The target is a bacterial DUF1036 domain-containing protein.

Target sequence: MADVRFTNSHGSRVFVAYMRLDHDCGFCGDPWDVRGWVVLDPGETETRPNDTGNRWFYYYAEGEDGSVWAGPFPAEVRQARFDKCACLGVLQGGVNPYHEVGMRQLDLDRFGGVTFT

Starting binder: MVRLRQVPAPDNPGVRVYELLSDDGRVRARVAYDPDDDTQVVEIGRGEDSPTDEEIVAIVERLR

Computed backbone of the complex, before any changes:
């Protein structure tokens, strides 16, 4: 079981959303799970398990100060806690609707964590 | 003293990407710096390859 480490070396609180392979999500397409948010105070480290052993892991982060760590891989997130299979459509409405962000790709064959600065 | 090598970032052209190398050429970390936002992220290797806090500070300061 490979854990992924998230560390906040940035000067304000950081919120992390991540996407990983999850075989339970295969019923509707490519089996990816999108989950948020890991909350990191300055200097904090959190780990999350990645028990599928897949090479590719995706992450996106926002800072309370307005900083953004984004990339080119689309994923749907919302401004509340969520855990959703990526292949499911998003429903509009409610207090905290989903919206698209771009994630960065982490190569778990080479790296085991991410530090936000 | 950190040994950084800039590498291509074809899927994110507005971002500069660097690799932190060990003495024998293994990639210990990967740094992505977005100069428009002045933000950096460091993807860190496992175990012995993981950069120290001092190395991360040195990388951030060098690329600023």
């Amino acid at each position: 079981m490979a854990d992924v480490r998230f560390t906040n070396s940035h000067g304000s609180r950081v919120f992390v959303a991540y996407m990983r392979l999850d075989h339970d999500c295969g019923f509707c397409g490519d089996p990816w799970d999108v989950r948020g948010w890991v909350v990191l105070d300055p200097g904090e480290t959190e780990t999350r398990p990645n028990d599928t052993g897949n090479r590719w892991f995706y992450y996106y982060a926002e800072g309370e100060d307005g900083s953004v760590w984004a990339g080119p891989f689309p994923a749907e997130v919302r401004q509340a806690r969520f855990d959703k299979c990526a292949c499911l459509g998003v429903l509009q409405g409610g207090v905290n609707p989903y919206h698209e962000v771009g994630m960065r790709q982490l190569d778990l064959d080479r790296f085991g964590g991410v530090t936000f600065t | 003293m950190v040994r950084l090598r800039q590498v291509p970032a074809p899927d994110n052209p507005g971002v500069r990407v660097y690799e932190l190398l060990s003495d024998d050429g293994r990639v210990r970390a990967r740094v992505a710096y977005d100069p428009d936002d002045d933000t950096q992220v460091v993807e860190i290797g496992r175990g012995e390859d993981s950069p120290t806090d001092e190395e991360i500070v040195a990388i951030v300061e060098r690329l600023r």

All structures and outcomes here are computed from models of the binding interface, not measured.

The first mutant combines N12S and S50E and is a better predicted binder than the start. Binder Ser50 has no lasting partner, whereas the longer, negatively charged Glu50 forms a salt bridge with target Arg5 and a hydrogen bond to target Thr115. Binder position 12 merely loses a glancing contact, so Glu50 is the likelier contributor, though neither change is tested alone. Both carry forward.

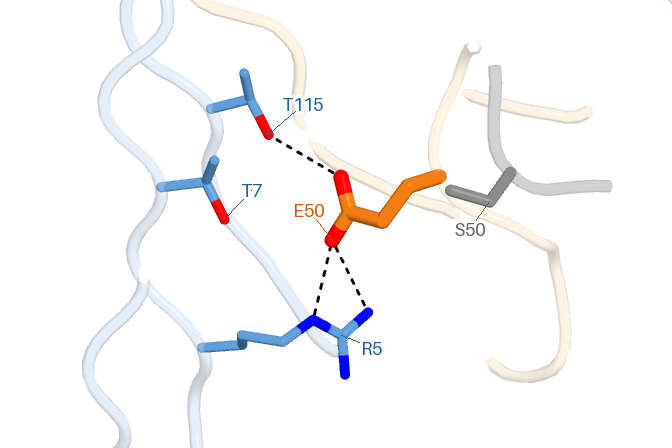
S50E near target Arg5, Thr7 and Thr115, with the old side chain gray, the new one orange and target residues blue. Here and below, any dashes link polar atoms that lie close in one sampled model; the discussion ignores those that don't recur across predictions.

With E43R and E50A, the modelled interaction gets much weaker than in the best design so far, and no reliable pose emerges. Binder Glu43 normally hydrogen-bonds to target Tyr59 and rests against target Leu106 and Phe111. Arginine reverses its charge, while alanine at 50 cannot form the salt bridge, so either could be responsible.

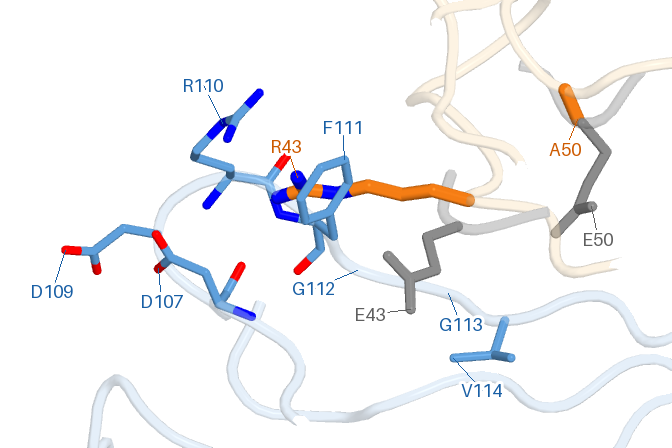
E43R and E50A overlaid on the earlier pose, with target residues including Arg110 and Phe111.

The mutant carrying T39Y and I44Y greatly underperforms in silico. Both positions lie on the binder's fourth strand, which pairs with the target's C-terminal strand. Binder Thr39 sits against target Ser67 and Trp69, and binder Ile44 makes backbone hydrogen bonds to target Gly112 and Gly113. Aromatic rings may be too bulky here, but the mutant's placement is too uncertain to tell.

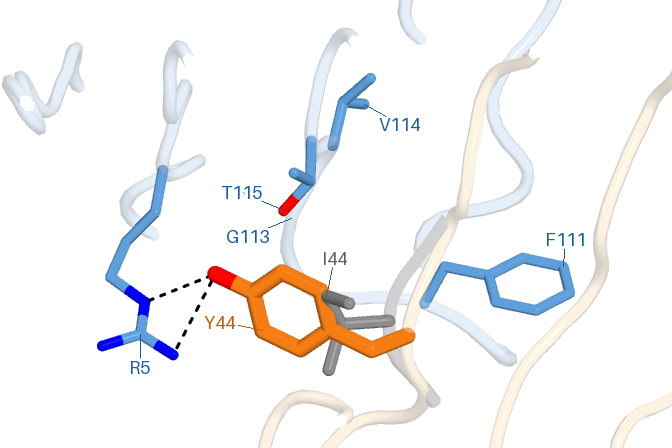
I44Y with target Arg5, Gly113 and Thr115.

Pairing T39I with E43Y gives a far poorer predicted binder, again without a trustworthy pose. Isoleucine lacks the hydroxyl that binder Thr39 offers to the backbone of target Val68, and tyrosine puts a large neutral ring where a carboxylate met target Tyr59. Two polar contacts are probably disturbed at once.

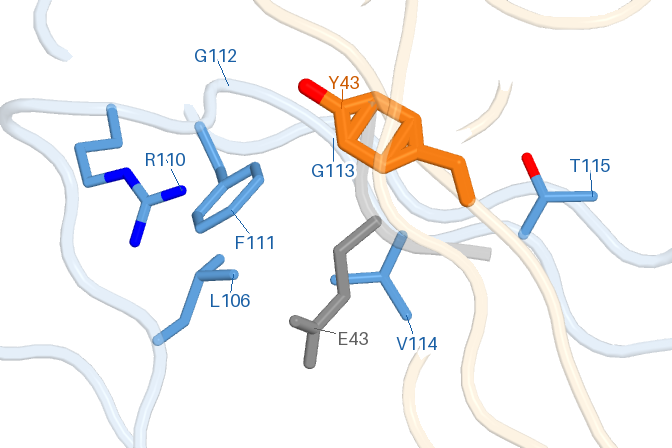
E43Y overlaid on the earlier pose, with target Leu106, Arg110 and Phe111.

V42L with I56L is expected to yield a much weaker binder. Binder Val42 pairs its backbone with target Thr115, and Ile56, on the binder's helix, touches target Thr117. Leucine keeps both sites hydrophobic but branches farther from the backbone, so shape may matter. The mutant cannot be placed well enough to check.

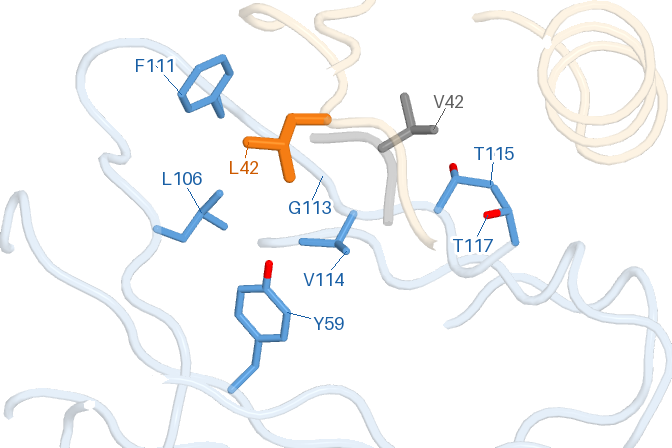
V42L with target Val114, Thr115 and Thr117.

Under R30L and D34G, the modelled interaction weakens sharply, leaving the pose uncertain. On the binder's third strand, Arg30 lies against target Phe111 despite the nearby positive charge of target Arg110, while binder Asp34 has no stable partner. Losing the arginine's packing could hurt, as could loosening the strand with a flexible glycine.

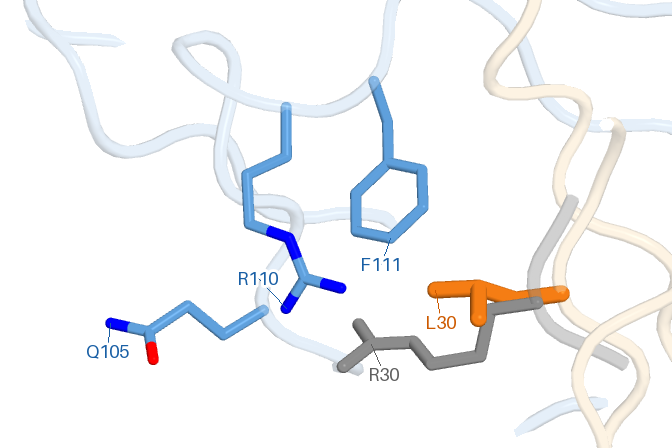
R30L overlaid on the earlier pose, with target Gln105, Arg110 and Phe111.

The single mutation V42I outperforms the best design so far in silico. Binder Ile42 preserves the backbone pairing with target Thr115 and also reaches target Thr117, although binder Ile56 loses its own contact there. Isoleucine probably suits the site because it adds a carbon while retaining valine's strand-friendly beta branching. V42I is kept.

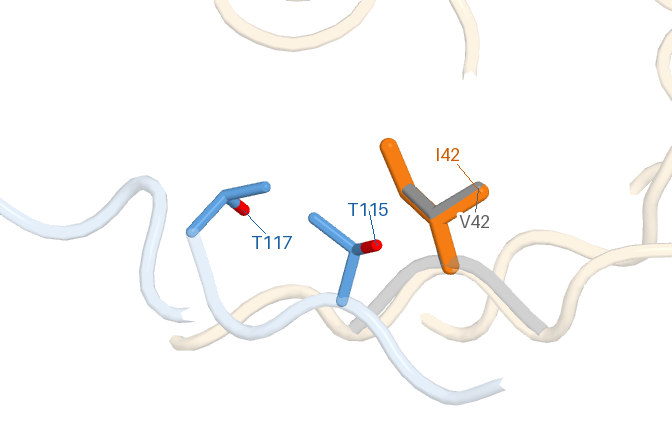
V42I beside target Thr115 and Thr117.

On its own, T39I makes a poorer predicted binder. The residue gives up its hydrogen bond to target Val68 and its packing against target Trp69, contacting target Thr117 instead. A salt bridge between binder Glu43 and target Arg104 also disappears. Threonine's hydroxyl seems to help position this end of the strand.

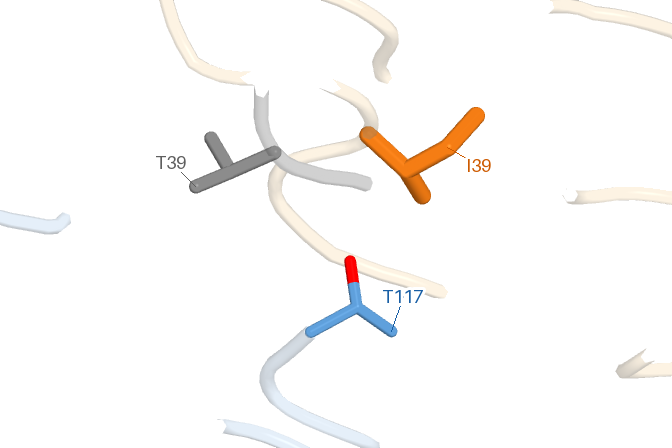
T39I beside target Thr117, with the old binder overlaid on the new pose.

Together, V41R and I44S make the modelled interaction much weaker. Binder Val41 nestles among target Tyr59, Arg104 and Phe116, whereas arginine loses the aromatic contacts and brings its positive charge close to that of Arg104. Binder Ser44 keeps the backbone pairing and gains a hydrogen bond to target Arg5, but no longer packs against target Gly113. Repulsion and lost packing plausibly outweigh the new bond.

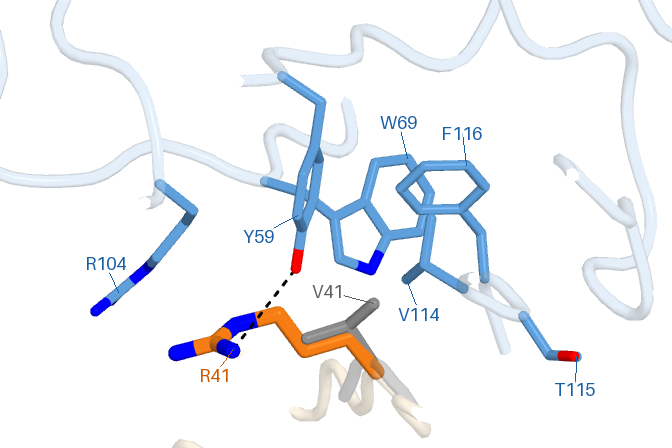
V41R among target Tyr59, Trp69, Arg104 and Phe116.

The Q40S and E43V mutant underperforms by a wide margin in silico and has no dependable pose. Binder Gln40 bonds to target Trp69 and Thr117 through its backbone, which serine could also do. Valine, however, cannot replace binder Glu43's polar links to target Tyr59 and Arg104, making E43V the stronger suspect.

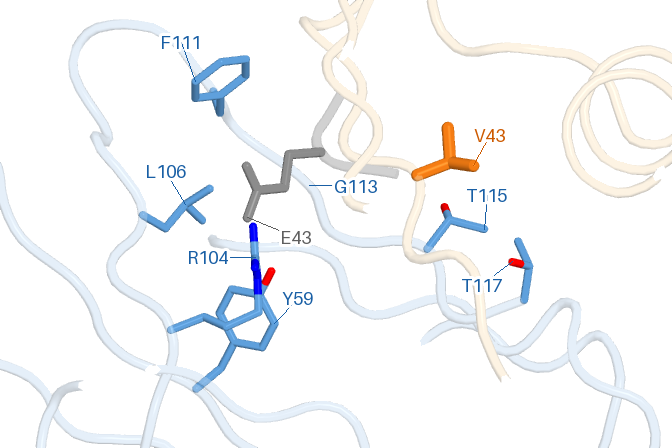
E43V overlaid on the earlier pose, with target Tyr59, Arg104, Leu106 and Phe111.

Combining A32K with Q40V gives a far better predicted binder. The direct contacts do not explain this: binder Val40 makes the same backbone bonds as glutamine, and binder Lys32 only grazes target Arg104 and Gln105. Elsewhere, binder Asp34 gains a salt bridge to Arg104, and binder Arg30 no longer sits close to that positive charge. Binder Val41 trades target Tyr59 and Arg104 for Trp69, and binder Ile56 regains target Thr117. Valine may steady the strand, but the two mutations share the credit, and both carry forward.

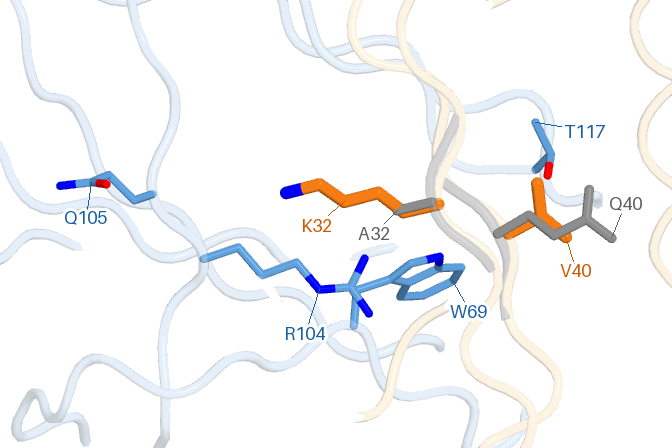
Q40V and A32K with target Trp69, Arg104, Gln105 and Thr117.

A mutant with T39E and T52S is expected to bind much more weakly. Binder Glu39 still touches target Ser67 and Trp69, but its carboxylate cannot donate threonine's hydrogen bond to target Val68. Binder Asp34 also loses its salt bridge. Position 52, in a binder loop, has no persistent target contact either way, which points tentatively to T39E.

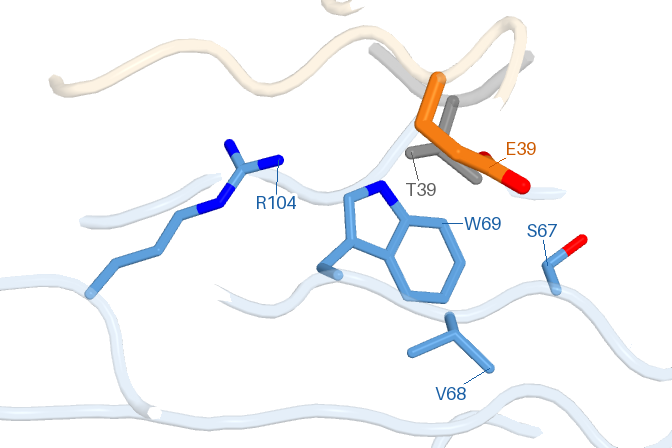
T39E with target Ser67, Val68, Trp69 and Arg104.

E19S plus I56V markedly underperforms in silico. Binder Glu19 only brushes target Arg110, a contact serine loses, and binder Val56 still reaches target Thr117. These small differences do not account for the drop. Longer-range attraction or the binder's internal packing may be involved.

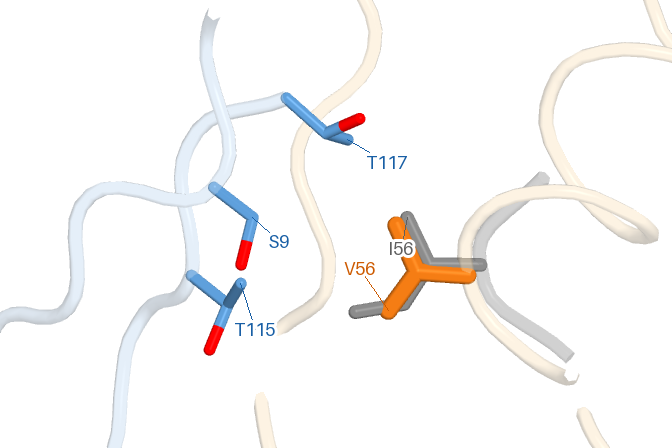
I56V with target Ser9, Thr115 and Thr117.

The modelled interaction gets weaker with D34W and V40T. Binder Trp34 lies against target Arg104 in place of a salt bridge, a role that binder Asp37 takes over. Binder Thr40 retains the backbone bonds, but the hydrogen bond from binder Glu43 to target Tyr59 is lost, along with some packing on target Ser67 and Thr117. The substitute bridge apparently does not compensate.

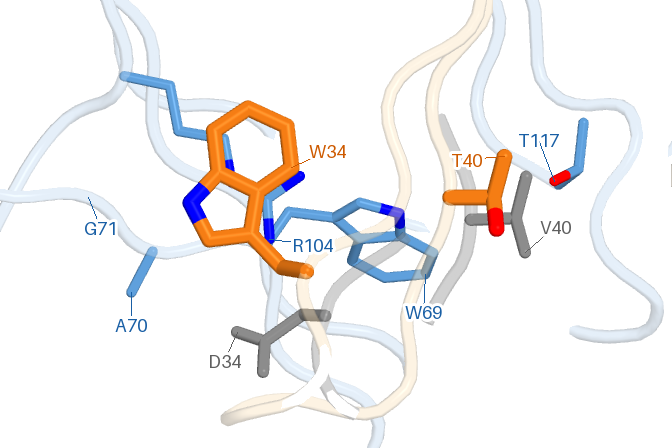
V40T and D34W with target Trp69, Arg104 and Thr117.

V41I alone produces a far poorer predicted binder. The larger side chain adds contacts with target Tyr59, Arg104 and Val114, yet binder Asp34 loses its salt bridge and binder Thr39 loses its hold on target Ser67 and Val68. One extra carbon may be enough to shift the neighbours, so touching more of the target need not mean fitting it better.

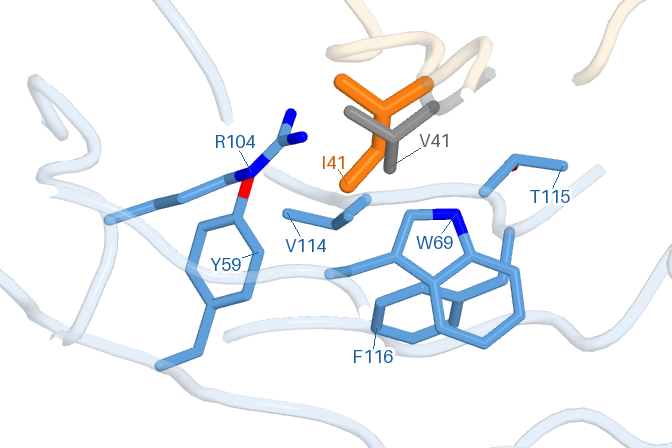
V41I among target Tyr59, Trp69, Arg104, Val114 and Phe116.

With V60A, the design is expected to be a weaker binder. Val60, on the binder's helix, only skims target Thr117, and alanine has no steady contact at all. So faint a contact explains little, and the smaller residue may also support the binder's fold less well.

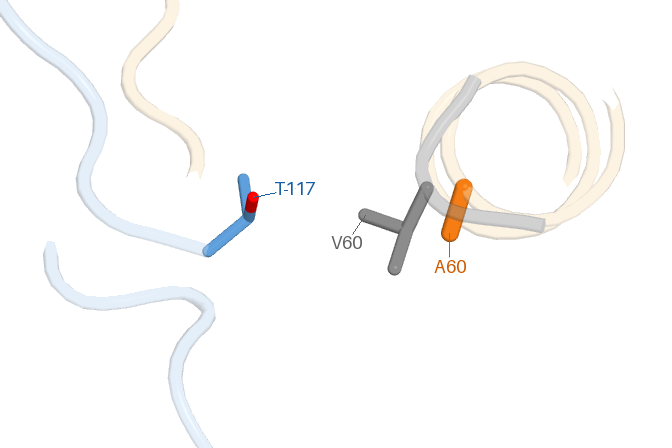
V60A near target Thr117.

The best design overall carries N12S, A32K, Q40V, V42I and S50E. It is a far better predicted binder than the start, and its interface is modelled with confidence.

Final binder: MVRLRQVPAPDSPGVRVYELLSDDGRVRARVKYDPDDDTVVIEIGRGEDEPTDEEIVAIVERLR

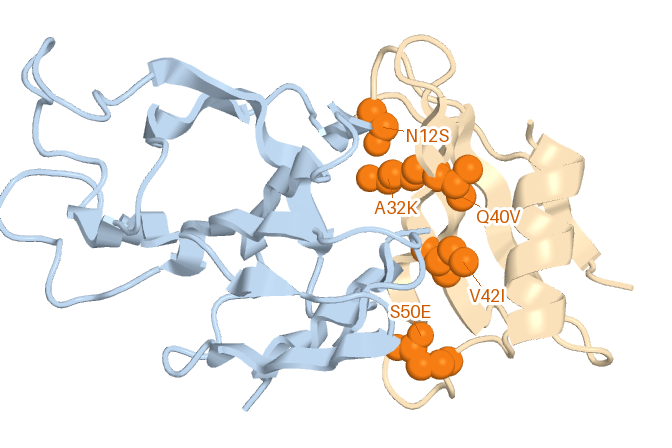
The final complex, with the target pale blue, the binder pale orange and side chains that differ from the start as orange spheres.

For this target, the predictions favor a binder strand whose backbone at positions 40, 42 and 44 pairs with target Thr117, Thr115, Gly113 and Gly112. Beta-branched hydrophobic residues do best there: Val40, Ile42 and Ile44. Alongside them, the models prefer binder Thr39 for its hydrogen bond to target Val68, a compact Val41 against target Trp69 and Phe116, and Glu43 facing target Tyr59.

Around the strand, they favor acidic binder residues opposite target arginines, with Asp34 meeting Arg104 and Glu50 meeting Arg5. Binder Arg30 and Arg46 cover target Phe111, and binder Ile56 rests on target Thr117. The clearest changes to avoid are isoleucine at binder position 39 or 41 and alanine at 60. Paired mutations also argue, less directly, against positive charge at 41, replacing Glu43, and placing aromatic rings along the pairing strand.